# Antibody Fv mutants against S-adenosylmethionine decarboxylase proenzyme

The starting design is an antibody Fv modelled on a largely helical face of S-adenosylmethionine decarboxylase proenzyme from Pseudomonadota. All structures and changes in binding are computed, not measured. Numbering is sequential along each chain.

Target: MKNLQSVVPIAPAATPRKATGLHLIGDLYGCLCDSRLMLDAEYLETFCKERVAAAGLTAVGSLFHSFGEGGGVTGVVVLAESHLSIHTWPEAGYVTLDVYVCNYTANNRPKAQKLFDDLQAAFNPKDPHLHRVDRA

Starting design: VH: QVQLVQSGAEVKKPGASVKVSCKASGYTFTSGHDHWVRQAPGQGLEWMGRILTFDGSTKYAPRLQDRVTMTRDTSTSTVYMELSSLRSEDTAVYYCARDELTAFGPFEYWGQGTTVTVSS VL: DVVMTQSPLSLPVTLGQPASISCKSSQSLQYEYLPGSLNWFQQRPGQSPRRLIYEVSNRASGVPDRFSGSGSGTDFTLKISRVEAEDVGVYYCMQYLQSPFTFGQGTRLEIK

Modelled complex:
Amino acid sequence: MKNLQSVVPIAPAATPRKATGLHLIGDLYGCLCDSRLMLDAEYLETFCKERVAAAGLTAVGSLFHSFGEGGGVTGVVVLAESHLSIHTWPEAGYVTLDVYVCNYTANNRPKAQKLFDDLQAAFNPKDPHLHRVDRA
Amino acid sequence: QVQLVQSGAEVKKPGASVKVSCKASGYTFTSGHDHWVRQAPGQGLEWMGRILTFDGSTKYAPRLQDRVTMTRDTSTSTVYMELSSLRSEDTAVYYCARDELTAFGPFEYWGQGTTVTVSS
Amino acid sequence: DVVMTQSPLSLPVTLGQPASISCKSSQSLQYEYLPGSLNWFQQRPGQSPRRLIYEVSNRASGVPDRFSGSGSGTDFTLKISRVEAEDVGVYYCMQYLQSPFTFGQGTRLEIK
Repeated sequence: MKNLQSVVPIAPAATPRKATGLHLIGDLYGCLCDSRLMLDAEYLETFCKERVAAAGLTAVGSLFHSFGEGGGVTGVVVLAESHLSIHTWPEAGYVTLDVYVCNYTANNRPKAQKLFDDLQAAFNPKDPHLHRVDRA
Repeated sequence: QVQLVQSGAEVKKPGASVKVSCKASGYTFTSGHDHWVRQAPGQGLEWMGRILTFDGSTKYAPRLQDRVTMTRDTSTSTVYMELSSLRSEDTAVYYCARDELTAFGPFEYWGQGTTVTVSS
Repeated sequence: DVVMTQSPLSLPVTLGQPASISCKSSQSLQYEYLPGSLNWFQQRPGQSPRRLIYEVSNRASGVPDRFSGSGSGTDFTLKISRVEAEDVGVYYCMQYLQSPFTFGQGTRLEIK
């Protein structure tokens, strides 16, 4: 419902060279989701790896850490030439989410978007602040 | 429709092991969690542990962790719970229960139960 | 372990009347911005348990609207607005905030 801002900084595209990467960034406020996604590092790690596979991307490694006792989880899934990172703040209902993909050998933009949308949907934020950045 | 079908009743002697299976259908097997819950005669429910079918990772109830092993076979969409060093107190109905990843809470679907009787 | 305490343990009810079951946890199941990690289950005689309520107050698919859940913190309630014959069985609350997941002792509902 509320998408306050989908835009961006200023720097104009300098060259007609095609962008080779896409970075999707989410600040997800007011998350109403399964508490295991916010609190359980093993659950979140498995969820992220499963969503990566469902999006047609390949995970090559991951590391997730729980801060314990109601603290959040921070984690990363390493993709072939890419990454997904996530941090949860259960005490604030807040999640930061980053999905970056490179188009080195294939068009990964649709896959990155699907992964990002799936993760955002799972956290069910009431007030998502989303950004996208093309990268050289 | 999701269905969980468990293996049939077992009678075992103390000290033996039992392995109960739970086969899933109507559901993408690797996108879920399987839990095992048991119910002794006339008693309430006790959670035994769970396995994440995507990668096989497990978490067991501390009371049982030395005796319980959960595994999965993705080619047959089946999870297994094995309980070793059986005692008469292990006589119970054993249930599998499952939910999808990102489901709202565990235990969305339940198997029919498997009666395990441990007697000399 | 989080201890879940139900009351009453036996609940005889006249058909058509309301019923209320209490569930108390030994520690809070709720963070300010998250739904509480509490489910309710019904086990009819001779059957597997069936999930009625998830996340404190949400009815599971196919559950009649005469069932409702409420509560917060450590105190939770399952209500049946008008008990029907098919509601006979044992009702359990369960917390899933911390491993091991734990159930209440069960409340046996019977028609008088």

The heavy chain covers the target helix that includes Glu42 through Glu50 and forms a salt bridge with target Arg36. Light-chain CDR-L1 lies against target Ser35, Met38, Leu39 and nearby loops. Each mutant is built on and compared with the reference, the best design so far.

## Heavy-chain S57K/D99E

S57K/D99E is predicted to make binding much stronger, and this mutant becomes the reference. Heavy-chain Ser57 only grazes target Thr46, whereas Lys57 lies against target Glu42 and pairs with Glu45, a good match for this acidic patch. Heavy-chain Glu99 keeps the salt bridge to target Arg36 with a longer side chain. Elsewhere, heavy-chain Ser31 gains a hydrogen bond to target Glu50. This comparison does not separate the two mutations.

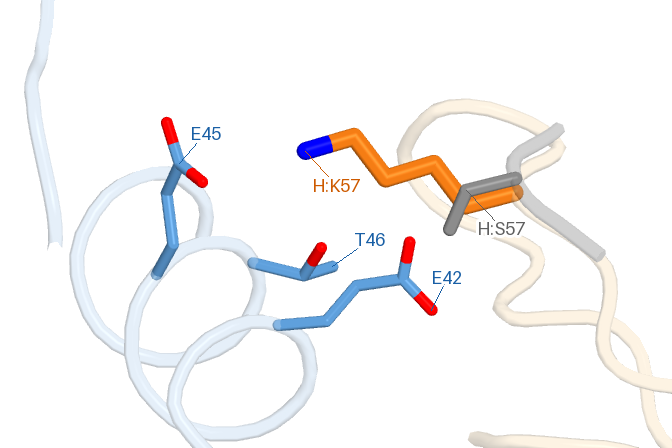
Heavy-chain S57K, with the old side chain in gray, the new one in orange and target Glu42, Glu45 and Thr46 in blue. These views use one predicted model apiece and draw its polar contacts as dashes; a bond that most other predictions lack is treated as absent in the text.

## Heavy-chain L52Y

The L52Y mutant is expected to bind less tightly than the reference. Leucine rests on target Tyr43 and Thr46, while tyrosine contacts Thr46 and Glu50 and hydrogen-bonds to the Thr46 backbone. The larger ring may crowd its neighbours: heavy-chain Phe54 loses target Thr46 and Lys49, and heavy-chain Ser31 loses its hydrogen bond.

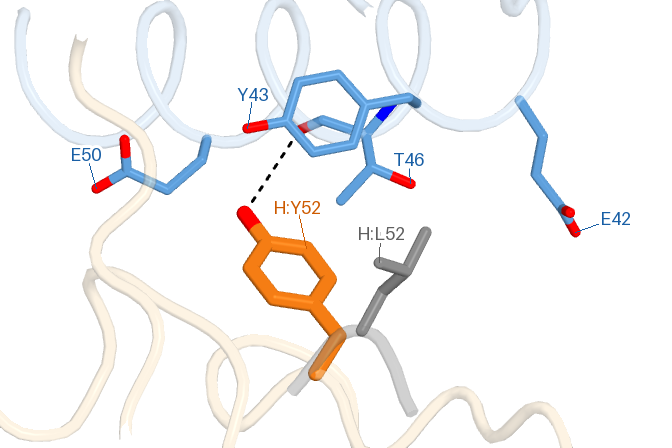
Heavy-chain L52Y beside target Glu42, Tyr43, Thr46 and Glu50.

## Heavy-chain S31H

The affinity of S31H is estimated to be lower than that of the reference. Histidine keeps the hydrogen bond to target Glu50 and adds packing there, while heavy-chain Leu52 loses target Tyr43. These small shifts do not clearly explain the result.

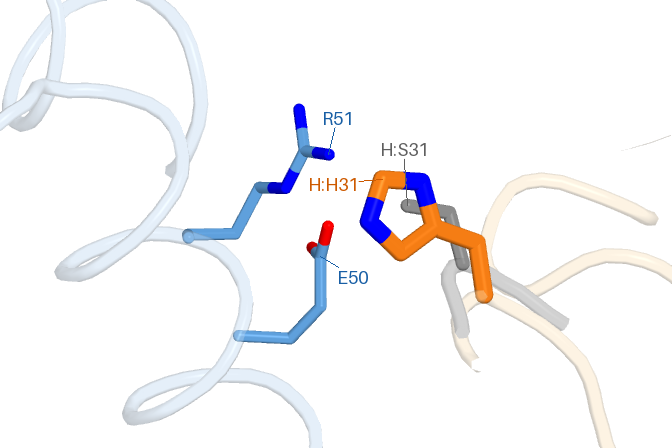
Heavy-chain S31H with target Glu50 and Arg51.

## Heavy-chain F54D/L101F

F54D/L101F makes predicted binding much weaker. In the reference, heavy-chain Phe54 covers target Thr46, Lys49, Glu50 and Ala53, and heavy-chain Leu101 meets target Phe47 and Glu50. The mutant cannot be placed reliably, so its contacts are unknown. Aspartate would remove a broad nonpolar surface and put a like charge near target Glu50, and phenylalanine may not fit where leucine does.

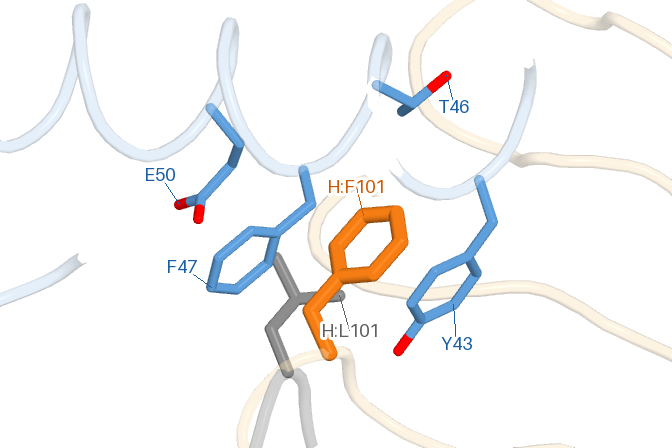
Heavy-chain L101F with target Tyr43, Thr46, Phe47 and Glu50.

## Light-chain L34I

The L34I mutant is expected to hold the target less tightly than the reference does. Isoleucine retains leucine's contacts with target Met38 and Pro90 and adds Ser35, but light-chain Tyr31 loses target Pro90. Branching nearer the backbone may disturb the loop, though the evidence is thin.

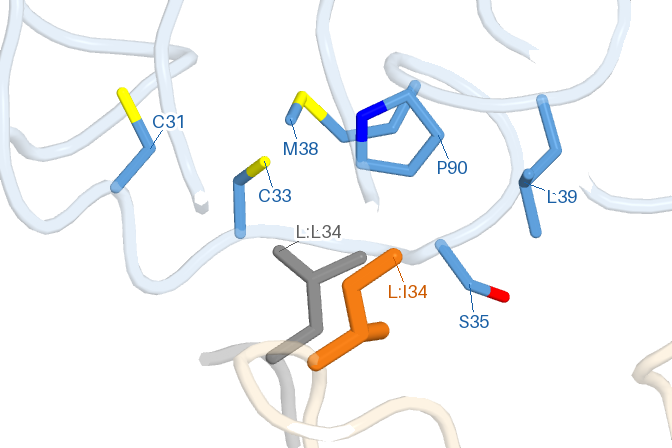
Light-chain L34I among target Ser35, Met38, Leu39 and Pro90.

## Light-chain L34D

Estimated affinity for L34D falls below that of the reference. Aspartate gives up target Met38 and Pro90 and only skims Leu32, Cys33 and Ser35. Heavy-chain Gly105 also loses its backbone hydrogen bond to target Asp34. A short, charged side chain probably suits this nonpolar patch poorly.

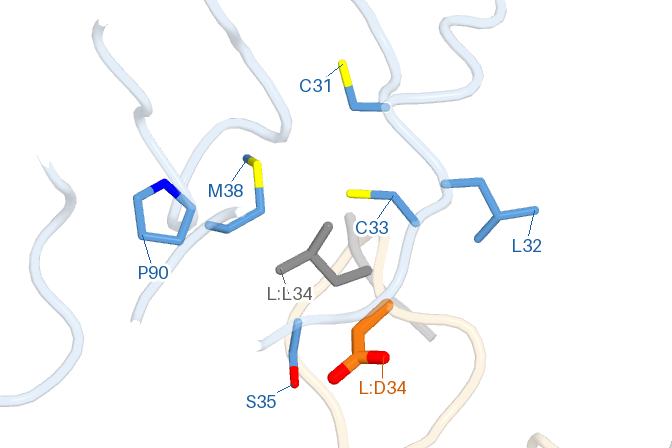
Light-chain L34D with target Leu32, Cys33, Ser35, Met38 and Pro90.

## Heavy-chain E99D

E99D is predicted to weaken binding, so glutamate stays. Both acids pair with target Arg36, but with aspartate heavy-chain Ser31 loses target Glu50 and light-chain Leu34 loses target Pro90, even as CDR-H3 gains contacts. This reversion isolates a contribution from heavy-chain Glu99, whose extra reach may let the salt bridge form while the other loops stay seated.

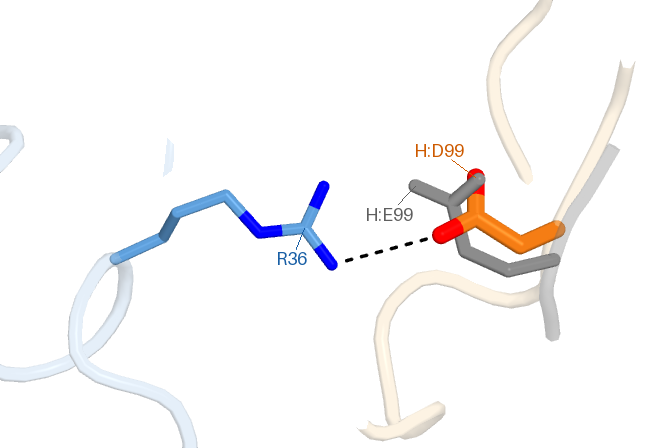
Heavy-chain E99D with target Arg36.

## Heavy-chain S31H/F54E

The S31H/F54E mutant is expected to bind far less tightly than the reference. Heavy-chain His31 touches target Glu50 without serine's hydrogen bond. Heavy-chain Glu54 trades broad aromatic packing for a salt bridge to target Lys49, and heavy-chain Asp55 loses target Thr46. S31H alone costs less, which suggests that removing the ring adds to the damage.

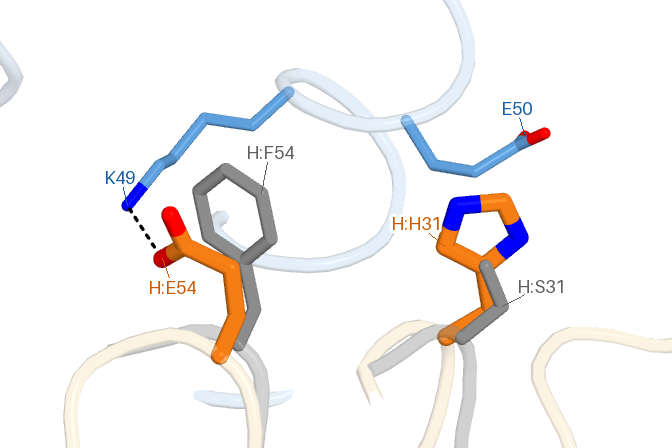
Heavy-chain S31H/F54E near target Lys49 and Glu50, with the old binder laid onto the new pose.

## Heavy-chain F104R

The affinity of F104R is estimated to exceed that of the reference, and the mutation is carried forward. Phenylalanine makes only marginal contact with target Asp34, whereas arginine hydrogen-bonds to the backbone of target Leu32. A flexible, positive side chain plausibly suits a loop that offers backbone carbonyls and an acid.

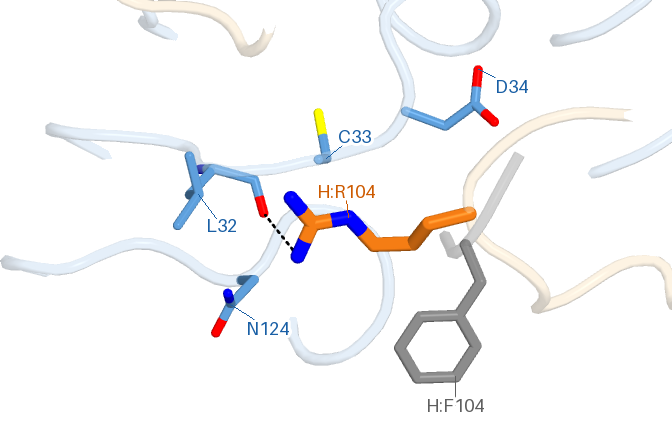
Heavy-chain F104R beside target Leu32, Cys33, Asp34 and Asn124.

## Heavy-chain L52K/P106L

L52K/P106L makes modelled binding weaker. Heavy-chain Lys52 gains a salt bridge to target Glu42 and a hydrogen bond to Thr46, but lacks leucine's contact with Tyr43. Heavy-chain Leu106 hardly reaches target Arg36, on which proline rests. The lost packing may outweigh the new polar bonds, though neither mutation is tested alone.

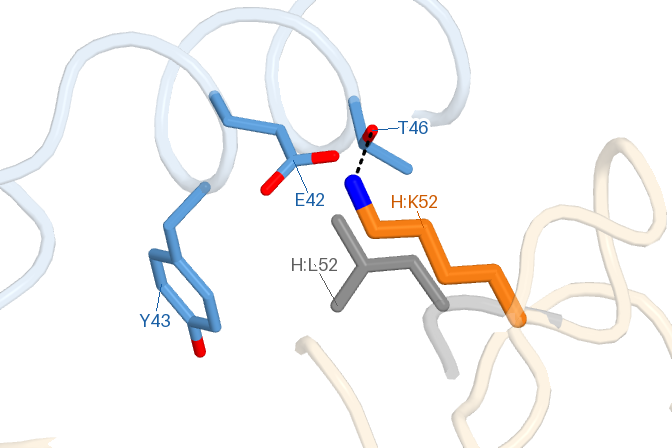
Heavy-chain L52K with target Glu42, Tyr43 and Thr46.

## Heavy-chain D55L/P106Y

The D55L/P106Y mutant is expected to bind much more loosely than the reference. Heavy-chain Leu55 lies along target Glu45, Thr46 and Lys49 but cannot make aspartate's hydrogen bond to Thr46. Heavy-chain Tyr106 still contacts target Arg36, without proline's restraint on the backbone. Either change could be responsible.

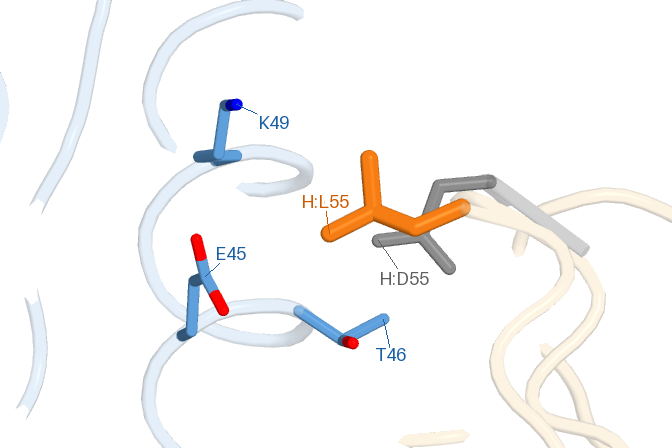
Heavy-chain D55L with target Glu45, Thr46 and Lys49.

## Light-chain P35W/S37N

Computed affinity for P35W/S37N is far below that of the reference. Light-chain Trp35 keeps proline's contact with target Leu32 but loses Cys33, while light-chain Asn37 preserves the hydrogen bond to target Ser35. Heavy-chain Ser31 and Gly105 both lose hydrogen bonds, so the bulkier pair may shift how the whole Fv sits.

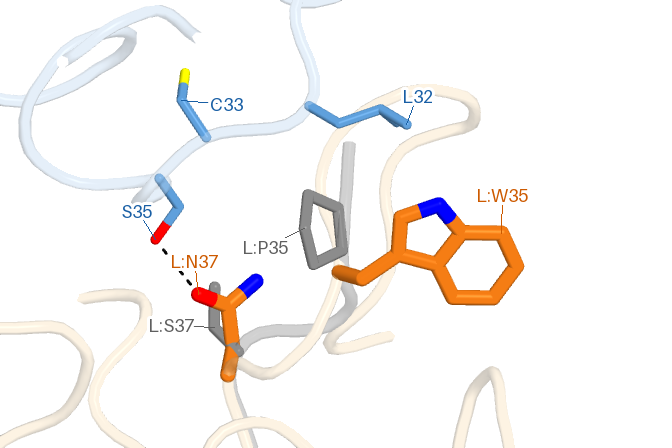
Light-chain P35W/S37N beside target Leu32, Cys33 and Ser35.

## Heavy-chain F54M/light-chain S37T

F54M/S37T is predicted to weaken binding greatly. Heavy-chain Met54 keeps target Thr46 and Lys49 but misses Glu50 and Ala53, which phenylalanine covers. Light-chain Thr37 loses serine's hydrogen bond to target Ser35. Both mutations look conservative, yet each removes contacts, and their shares of the loss are unresolved.

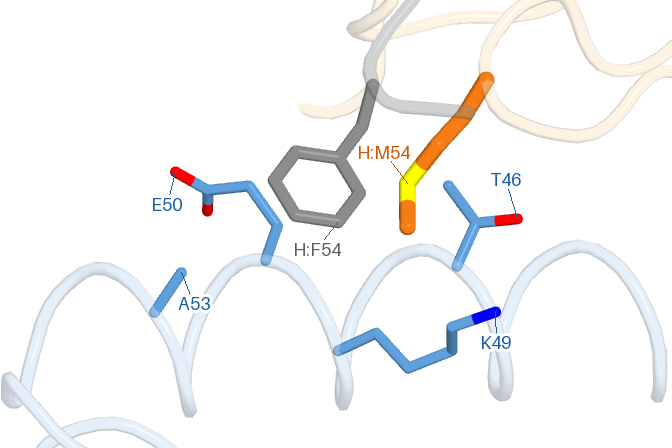
Heavy-chain F54M with target Thr46, Lys49, Glu50 and Ala53.

## Heavy-chain H33V/T102G

The H33V/T102G mutant is expected to bind more tightly than the reference and replaces it. Heavy-chain Val33 largely gives up histidine's packing against target Tyr43. Heavy-chain Thr102 has no stable contact, whereas Gly102 hydrogen-bonds through its backbone to that tyrosine. Heavy-chain Leu101 gains target Tyr43 and Thr46, and heavy-chain Arg104 trades its hydrogen bond for packing against target Asp34. Together, the smaller residues may let CDR-H3 settle against the helix.

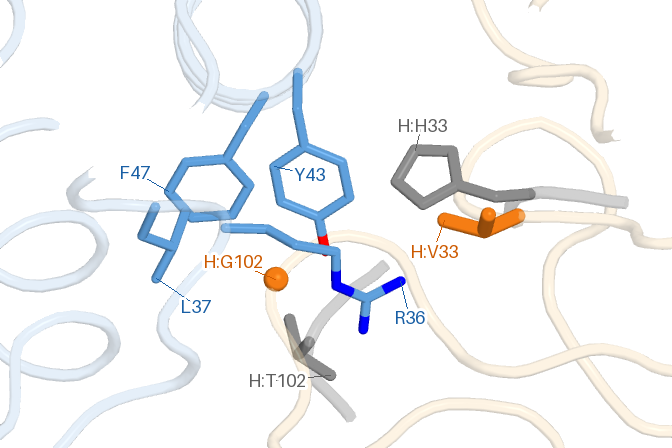
Heavy-chain H33V/T102G with target Arg36, Leu37, Tyr43 and Phe47.

## Light-chain L34V/Q98K

The affinity of L34V/Q98K is estimated to be close to that of the reference, which is retained. Light-chain Val34 keeps target Ser35 and Pro90 but loses Met38. Light-chain Lys98 forms a salt bridge with target Glu69, which glutamine only brushes. The effects may cancel, or both may be small.

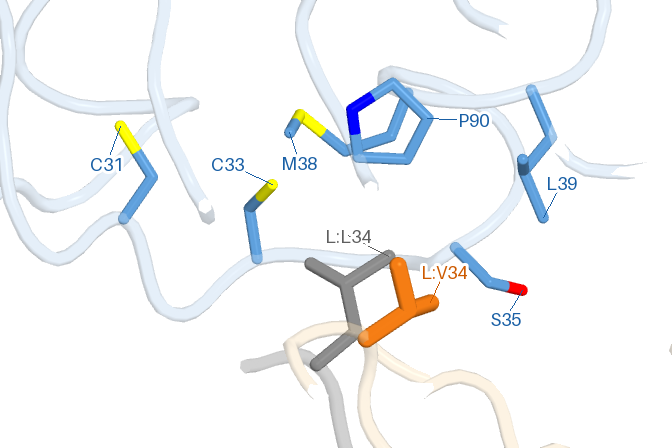
Light-chain L34V among target Ser35, Met38, Leu39 and Pro90.

## Heavy-chain H33V/S57K/D99E/T102G/F104R

The best design overall carries these five mutations and the starting light chain. Its interface is modelled with confidence, and its predicted binding is much stronger than that of the starting design.

Final design: VH: QVQLVQSGAEVKKPGASVKVSCKASGYTFTSGVDHWVRQAPGQGLEWMGRILTFDGKTKYAPRLQDRVTMTRDTSTSTVYMELSSLRSEDTAVYYCAREELGARGPFEYWGQGTTVTVSS VL: DVVMTQSPLSLPVTLGQPASISCKSSQSLQYEYLPGSLNWFQQRPGQSPRRLIYEVSNRASGVPDRFSGSGSGTDFTLKISRVEAEDVGVYYCMQYLQSPFTFGQGTRLEIK

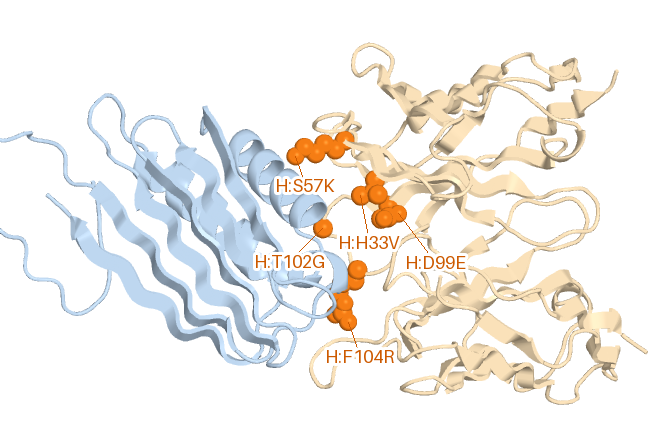
The final complex, with the target in pale blue, the binder in pale orange and the side chains that differ from the start as orange spheres.

## What the predictions favor

The predictions favor nonpolar cover over the target helix from Tyr43 to Ala53, supplied by heavy-chain Leu52, Phe54 and Leu101, with small residues paired at heavy-chain positions 33 and 102. Complementary charges surround this core: heavy-chain Arg50, Lys57 and Lys59 meet target Glu42, Glu45 and Asp40, and target Arg36 prefers glutamate to aspartate at heavy-chain position 99. Heavy-chain Ser31 and Asp55 provide short hydrogen-bonding side chains, and heavy-chain Arg104 suits the target loop from Leu32 to Asp34. Light-chain Tyr31, Tyr33 and Leu34 cover the adjoining surface, while light-chain Ser37 hydrogen-bonds to target Ser35.

The predictions disfavor acids in place of nonpolar contacts, bulkier rings at heavy-chain positions 31 and 52, and the combinations that replace heavy-chain Phe54 or an interface proline. A new salt bridge or hydrogen bond is generally not predicted to repay the loss of broad packing.